Mutating an antibody Fv against the CS1 fimbrial major subunit

The target is the CS1 type fimbrial major subunit from Enterobacterales: MKKILSCSLLSAAMLTFASAHAVTKNITVTASIDPTVDITLADGTVLPDTIAMQYVVGSGLGTVSKDVKLWSNSTTADLNVALASSPELSASTTTTTIPLTVTLNGTALSTTKSTLSYATYFPNGITNGSITIPLAISQTTKGVVSTAGEYSGTVSLILSQATSS

The starting antibody Fv is: VH: QVQLVESGGGVVQPGRSLRLSCAASGFTFSKYFMHWVRQAPGKGLEWVAVIAFNGILQYYADSVKGRFTISRDNSKNTLYLQMNSLRAEDTAVYYCARFSGGDGSSGSGGFIWGQGTMVTVSS VL: DIQMTQSPSTLSASVGDRVTITCRASQSVSNYLAWYQQKPGKAPKLLIYKASNLQSGVPLRFSGSGSGTEFTLTISSLQPDDFATYYCQQDYGPITFGQGTKVEIK

Predicted starting complex, target first:
Amino acid sequence: MKKILSCSLLSAAMLTFASAHAVTKNITVTASIDPTVDITLADGTVLPDTIAMQYVVGSGLGTVSKDVKLWSNSTTADLNVALASSPELSASTTTTTIPLTVTLNGTALSTTKSTLSYATYFPNGITNGSITIPLAISQTTKGVVSTAGEYSGTVSLILSQATSS
Amino acid sequence: QVQLVESGGGVVQPGRSLRLSCAASGFTFSKYFMHWVRQAPGKGLEWVAVIAFNGILQYYADSVKGRFTISRDNSKNTLYLQMNSLRAEDTAVYYCARFSGGDGSSGSGGFIWGQGTMVTVSS
Amino acid sequence: DIQMTQSPSTLSASVGDRVTITCRASQSVSNYLAWYQQKPGKAPKLLIYKASNLQSGVPLRFSGSGSGTEFTLTISSLQPDDFATYYCQQDYGPITFGQGTKVEIK
Repeated sequence: MKKILSCSLLSAAMLTFASAHAVTKNITVTASIDPTVDITLADGTVLPDTIAMQYVVGSGLGTVSKDVKLWSNSTTADLNVALASSPELSASTTTTTIPLTVTLNGTALSTTKSTLSYATYFPNGITNGSITIPLAISQTTKGVVSTAGEYSGTVSLILSQATSS
Repeated sequence: QVQLVESGGGVVQPGRSLRLSCAASGFTFSKYFMHWVRQAPGKGLEWVAVIAFNGILQYYADSVKGRFTISRDNSKNTLYLQMNSLRAEDTAVYYCARFSGGDGSSGSGGFIWGQGTMVTVSS
Repeated sequence: DIQMTQSPSTLSASVGDRVTITCRASQSVSNYLAWYQQKPGKAPKLLIYKASNLQSGVPLRFSGSGSGTEFTLTISSLQPDDFATYYCQQDYGPITFGQGTKVEIK
């Protein structure tokens, strides 16, 4: 009997190796602090409290991207965005960390603020937020995570209106 | 399963006030920006106002700015529209709307609508 | 504001016809375009979101296509339940709606 014609065996093996594997996960995304600005998913919902990054066997953590909108009550002010701290995943039982890169519309964020031009993000005014842009979280150096465990971290966004100084 | 139920419409004279309510169910109300959209009899759709999660950010169409106030009570899953200094041109069906995609998995989507409440402003 | 222009304004068709409604934006809205169906005395009902995604519970005879400034709603085989007014709506910028297309029985 031809087990070679059992192409389902090859398909099952490929699906098993291609299955996403979460090396999880408590990436708490927070956005604050200026009540005159906000960030949402593009559909007007709050950002998820928790985002899972899927582990891809042999590769490392997969990138997570969400379509978002920025909100402001100013018709002229640029926005500033920063991270409260350098984002990373850690496990409770080790000192090893997994550095993360957070980008907003392709711009890598850090603890140093980035200025988002009003004209670029609000070309049609403020009443339905900004244009839709990607917020992405990735492993800074793509690679296999050698220490098994449950990893978590916090990404804290700080949004504010830029002031002239 | 998402339900938005408007109430508080009626017939009023110009210059008077009305307060509309929208009872929300079937979703986590506090996780959504909420909208009002109106439609004059025999006319198209006109966006009126939006309010952010915590009620702090609010935006209005120019036609209602200064006269209408949008608000929400997240503990009661209720959206409100306070309409002051009503004019004949405010005569419309007022819809409560939640802006979201059909499957909720990505980002941008369209409105899910309530049934509407009729406001008639006439002498 | 981004103006949305639908064509035609009124369309007469028979059951079984293929119906095409066009929506044109005054500037690019990427794919942030929704289509609604509205019957007299009823609330609008979402058909298509993000230009081409079919809302849950909407019949497969409805489809959307396009990006940028030109979008199309297609009904592949018109049914009696489909005689209604159809609106497009963009949410790339401040929300605006097309003026509507009424689909009437021929």

Numbering runs sequentially along each chain. Every structure and binding outcome here comes from computational prediction, and none has been measured.

The site spans several strands and loops. The heavy chain lies against the target stretch from Pro35 to Val46, making backbone hydrogen bonds there, and gathers its Phe33, Leu57 and Tyr59 around target Trp71. The light chain, chiefly through CDR-L3, meets the target loop from Asn124 to Thr132. The starting design serves as the current lead until a variant improves on it.

1. Light Lys50Arg is expected to hurt. The lysine in CDR-L2 forms a salt bridge with target Asp67, whereas the arginine variant cannot be placed reliably on the target. Since the positive charge is conserved, the contacts offer no clear explanation. The starting design stays.

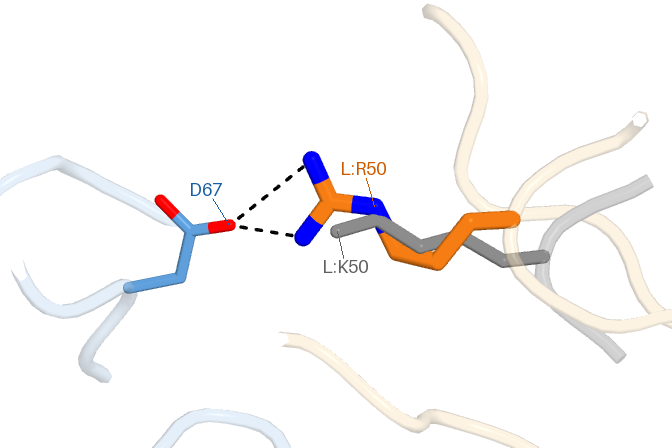
Light Lys50Arg beside target Asp67, with the old side chain in gray, the new one in orange and the target in blue. The close-ups each come from a single predicted structure, whose polar contacts are dashed; the description keeps to bonds found in a majority of the models.

2. Heavy Leu57Ser + light Tyr92Ala + light Ile95Asn is expected to hurt badly. Heavy Leu57 rests against target Thr36, Val37, Trp71 and Asn73, while light Tyr92 and Ile95 meet target Ile131 and Asn128, respectively. All three mutations remove nonpolar surface, which may be why no dependable binding mode emerges, but their effects cannot be separated. None is kept.

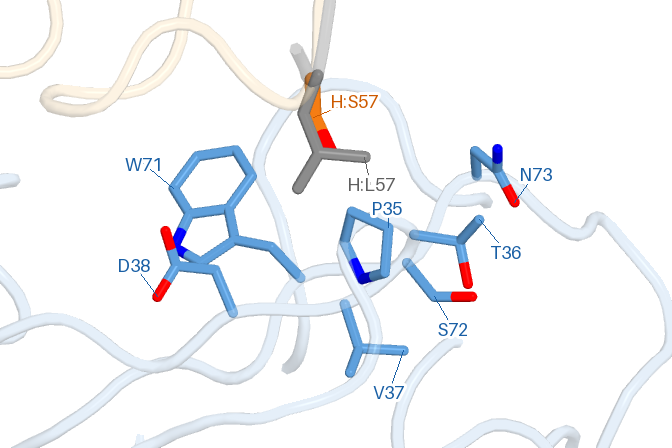
Heavy Leu57Ser, with the variant laid onto the earlier design's pose, among target residues including Thr36, Val37, Trp71 and Asn73.

3. Heavy Ala52Leu is expected to help greatly, and it becomes the current lead. The alanine in CDR-H2 makes no consistent contact, but leucine reaches target Trp71. The longer hydrophobic side chain probably fills space beside the indole ring. That apparently outweighs the packing lost nearby, between heavy Leu57 and target Asn73 and between heavy Tyr59 and target Ser72.

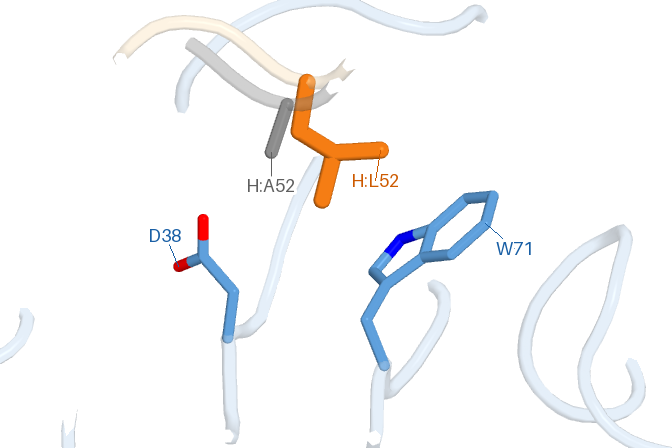
Heavy Ala52Leu with target Asp38 and Trp71.

4. Heavy Gly101Tyr, in CDR-H3, is expected to hurt considerably and is dropped. Glycine only grazes target Asp43 and Thr45, and tyrosine settles against Asp43, so the added contact does not account for the result. Perhaps the loop needs glycine's backbone freedom, or covering a carboxylate with a ring costs too much in lost hydration.

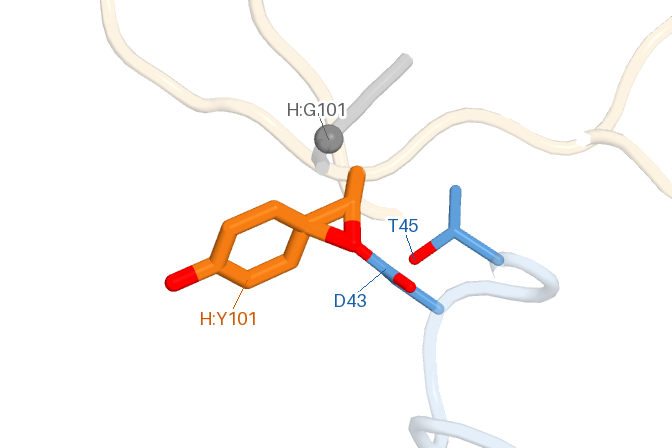
Heavy Gly101Tyr with target Asp43 and Thr45.

5. Heavy Phe53Tyr + heavy Ser105Asp + light Gln55Glu is expected to help, and all three mutations join heavy Leu52 in the current lead. Heavy Phe53 lies on target Thr40, Gly44, Thr45 and Val46. Tyrosine keeps Thr40 and Val46 and trades the others for target Asp38, gaining both packing and a hydrogen bond, as suits a hydroxyl beside a carboxylate. The other two positions have no stable target contact before or after. The tyrosine is thus the likeliest contributor, though it is not tested alone.

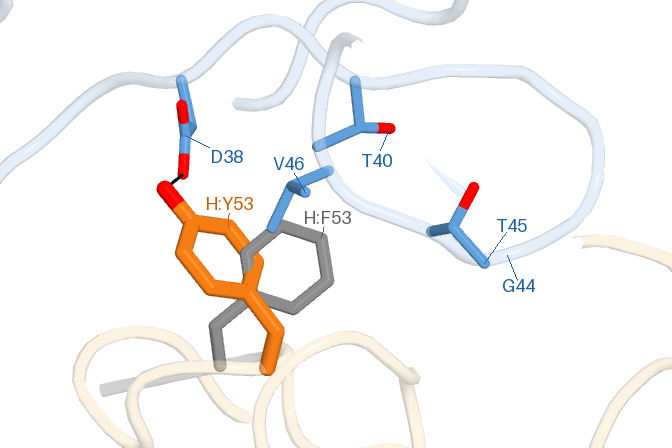
Heavy Phe53Tyr with target Asp38, Thr40, Gly44, Thr45 and Val46.

6. With heavy Tyr32Val + heavy Tyr53Gly + light Tyr32Arg, the combined change is expected to hurt severely. Glycine gives up everything heavy Tyr53 provides, including the bond to target Asp38. Heavy Val32 only skims target Thr45, and light Arg32 only skims target Thr132, where the tyrosines sit firmly. Losing three aromatic rings plausibly leaves the surfaces poorly matched, and the current lead stands.

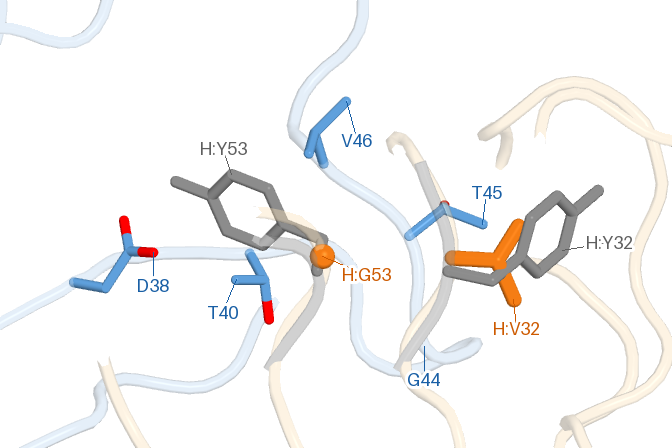
Heavy Tyr53Gly and heavy Tyr32Val with target Asp38, Thr40, Gly44, Thr45 and Val46.

7. Light Ser30Tyr is expected to make little difference. Neither serine nor tyrosine at this CDR-L1 position holds a contact with the target, so the ring seems to have nothing to bury against. The mutation is not carried forward.

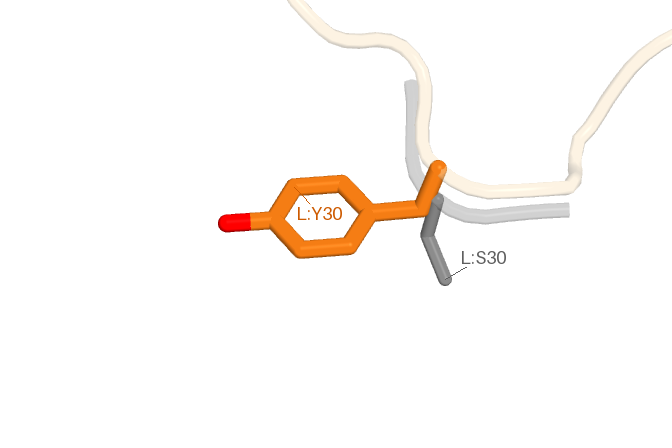
Light Ser30Tyr, with no target residue near enough to draw.

8. For light Gln27His, the expected effect is about neutral, and glutamine stays. This CDR-L1 residue hydrogen bonds to target Asn124 in the starting design but only brushes it in the current lead. Histidine loses even that, which suggests the contact contributes little.

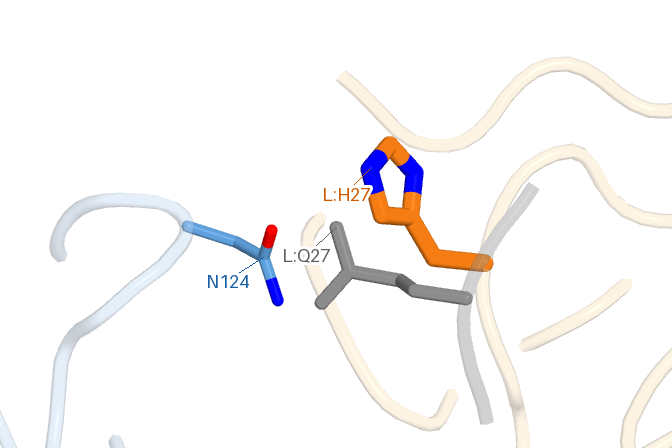
Light Gln27His with target Asn124.

9. Heavy Ile56Lys + heavy Phe99Leu + heavy Ser108Gly is expected to hurt and is set aside. Lysine loses the hydrophobic contact between heavy Ile56 and target Pro35. Heavy Leu99 still lies against target Asp43, and heavy Gly108 keeps a faint touch on target Ala42 while losing one on Asp43. Elsewhere, heavy Leu52 picks up target Asp38, and light Asp91 exchanges its backbone hydrogen bond to target Asn128 for another to the same residue. Uncovering the proline is a reasonable suspect, but the mutations are not separated.

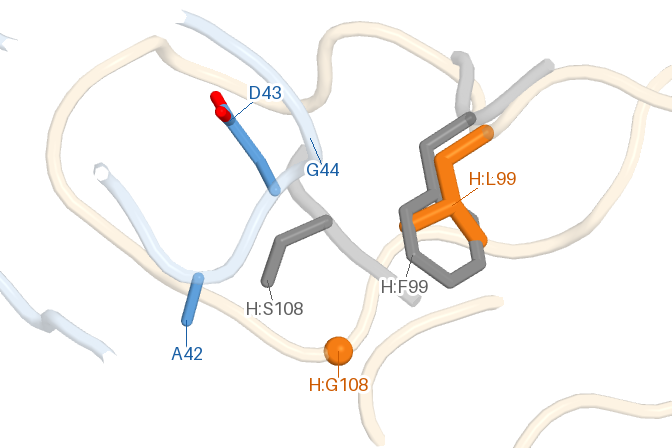
Heavy Phe99Leu and heavy Ser108Gly with target Ala42, Asp43 and Gly44.

10. Heavy Leu57Phe + light Lys50Arg + light Asp91Glu is expected to hurt a great deal. Heavy Phe57 keeps target Thr36 and Val37 and adds Asp38, Trp71 and Ser72. Light Arg50 forms a salt bridge with target Asp67, which the lysine now hardly reaches. Light Glu91, however, loses the backbone hydrogen bond to target Asn128 and makes only glancing contacts. A disturbed CDR-L3 or crowding by the phenylalanine could outweigh the gains, and the arginine is already unfavorable alone in variant 1. The current lead is unchanged.

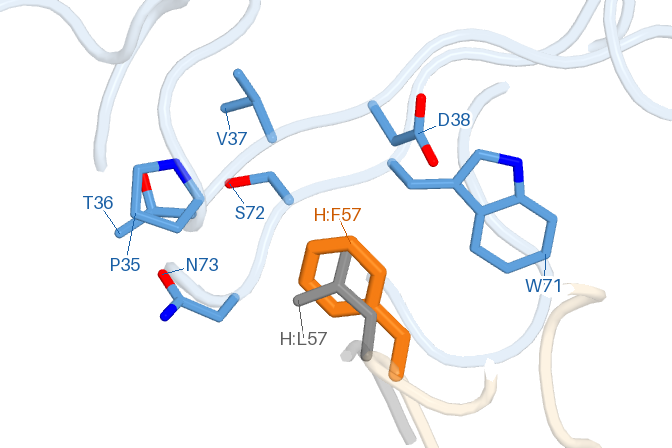
Heavy Leu57Phe among target residues including Thr36, Val37, Asp38, Trp71 and Ser72.

11. Heavy Leu52Ala + heavy Tyr53Phe + heavy Asp105Ser, which restores the starting heavy chain, is expected to hurt sharply and is discarded. Alanine no longer reaches target Trp71, and phenylalanine cannot hydrogen bond to target Asp38. Heavy Ser105 merely skirts target Ser65 to Asp67. Heavy Leu57 regains target Asn73, while heavy Phe33 loses its packing against target Gly44. The result supports the importance of the CDR-H2 pair and suggests that light Glu55, the only mutation left, cannot sustain the gains by itself.

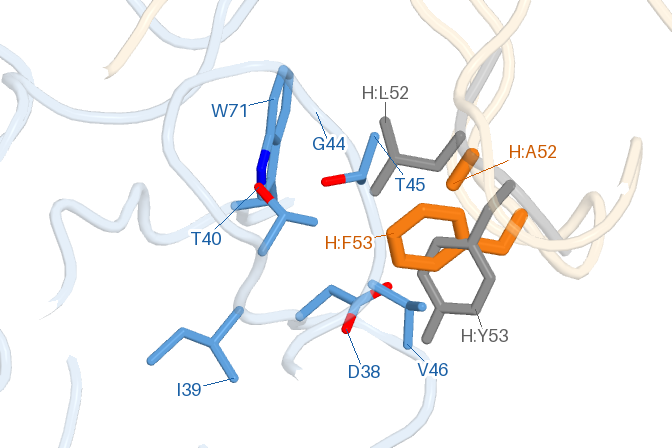
Heavy Tyr53Phe and heavy Leu52Ala among target residues including Asp38, Thr40, Val46 and Trp71.

12. Heavy Tyr59Ile is expected to hurt badly. The tyrosine in CDR-H2 spreads across target Trp71, Ser72, Ile126 and Thr127 and hydrogen bonds to the Ser72 backbone. With isoleucine, the antibody's placement becomes uncertain. A short, branched side chain probably cannot span these two target segments as a flat ring does, and the mutation is left behind.

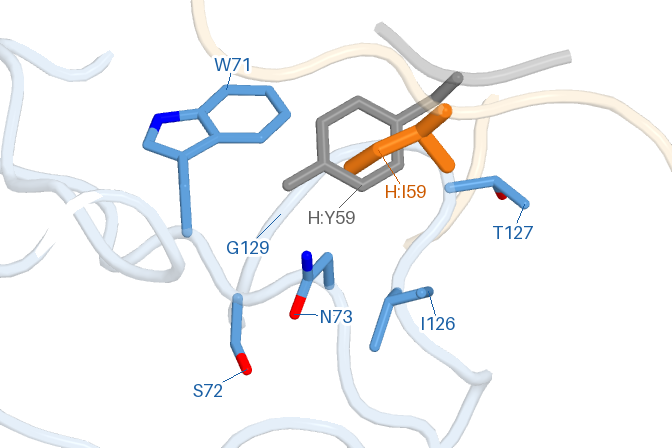
Heavy Tyr59Ile among target residues including Trp71, Ser72, Ile126 and Thr127.

13. Taken together, heavy Leu52Ile + heavy Tyr53Thr + heavy Gly101Arg is expected to hurt severely, so the current lead holds. There is no trustworthy complex from which to read new contacts. Isoleucine and threonine branch close to the backbone and may miss target Trp71 and Asp38, which leucine and tyrosine reach. Arginine might seem suited to nearby target Asp43, but like the tyrosine in variant 4, it adds bulk where glycine may be needed.

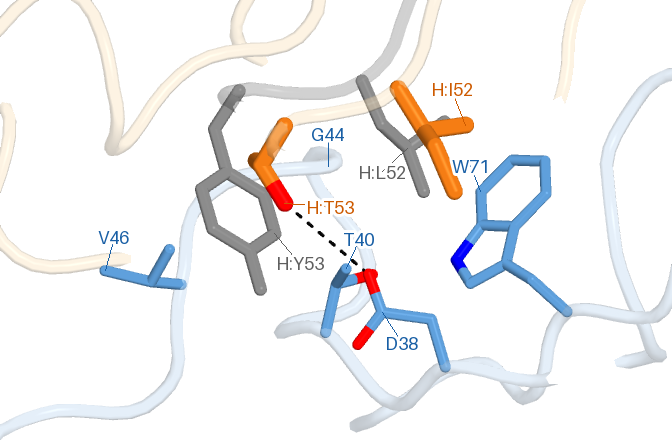
Heavy Tyr53Thr and heavy Leu52Ile with target Asp38, Thr40, Gly44, Val46 and Trp71.

14. Heavy Tyr59Phe + heavy Phe99Ser + light Tyr92Phe is expected to help, and it becomes the current lead. Heavy Phe59 gives up the hydrogen bond but still covers target Trp71, Ser72, Ile126 and Thr127. Read alongside variant 12, this argues that the ring matters more than the hydroxyl. Heavy Ser99 sits against target Gly44, whereas the phenylalanine meets Asp43, and light Phe92 retains target Ile131. Taking a hydrophobic ring away from a carboxylate may contribute, but no single mutation can be credited.

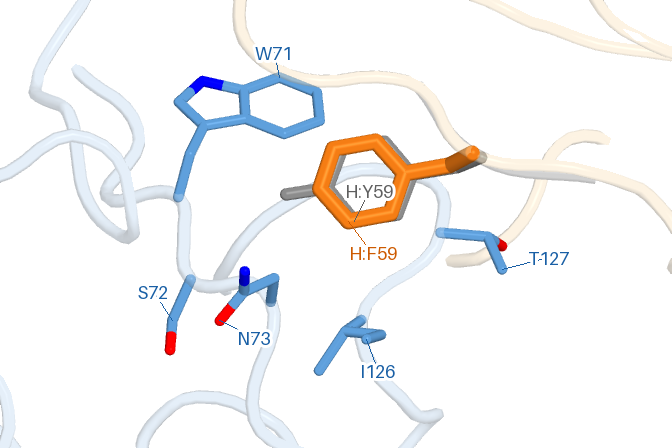
Heavy Tyr59Phe with target Trp71, Ser72, Asn73, Ile126 and Thr127.

The best design overall is variant 14, carrying heavy Ala52Leu + Phe53Tyr + Tyr59Phe + Phe99Ser + Ser105Asp and light Gln55Glu + Tyr92Phe. Its interface is modelled with confidence, and it is predicted to bind far better than the starting design.

Its sequence is: VH: QVQLVESGGGVVQPGRSLRLSCAASGFTFSKYFMHWVRQAPGKGLEWVAVILYNGILQFYADSVKGRFTISRDNSKNTLYLQMNSLRAEDTAVYYCARSSGGDGDSGSGGFIWGQGTMVTVSS VL: DIQMTQSPSTLSASVGDRVTITCRASQSVSNYLAWYQQKPGKAPKLLIYKASNLESGVPLRFSGSGSGTEFTLTISSLQPDDFATYYCQQDFGPITFGQGTKVEIK

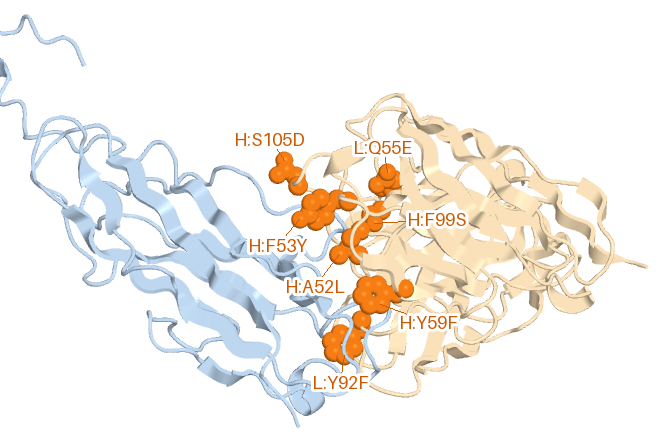
The whole final complex, with the target in pale blue, the antibody in pale orange and the side chains that differ from the start as orange spheres.

The predictions favor an interface built around CDR-H2 and target Trp71. The clearest preference is for leucine at heavy 52, reaching that indole, followed by an aromatic ring at heavy 59 that bridges to target Ile126 and Thr127. With less direct evidence, they favor heavy Tyr53 as a hydrogen bond donor to target Asp38, and aliphatic heavy Ile56 and Leu57 over target Pro35 to Val37. The favored designs also keep the backbone bonds from heavy Lys31 and Phe33 to target Val46 and Gly44, tyrosine at position 32 of both chains, light Asp91 at target Asn128, and a ring at light 92 against target Ile131. Serine is accommodated at heavy 99.

The predictions disfavor bulk at heavy 101, arginine at light 50, and combinations that strip packing side chains from CDR-H2. Mutations at light 27 and 30 offer no expected gain, and extra contacts alone do not ensure better predicted binding.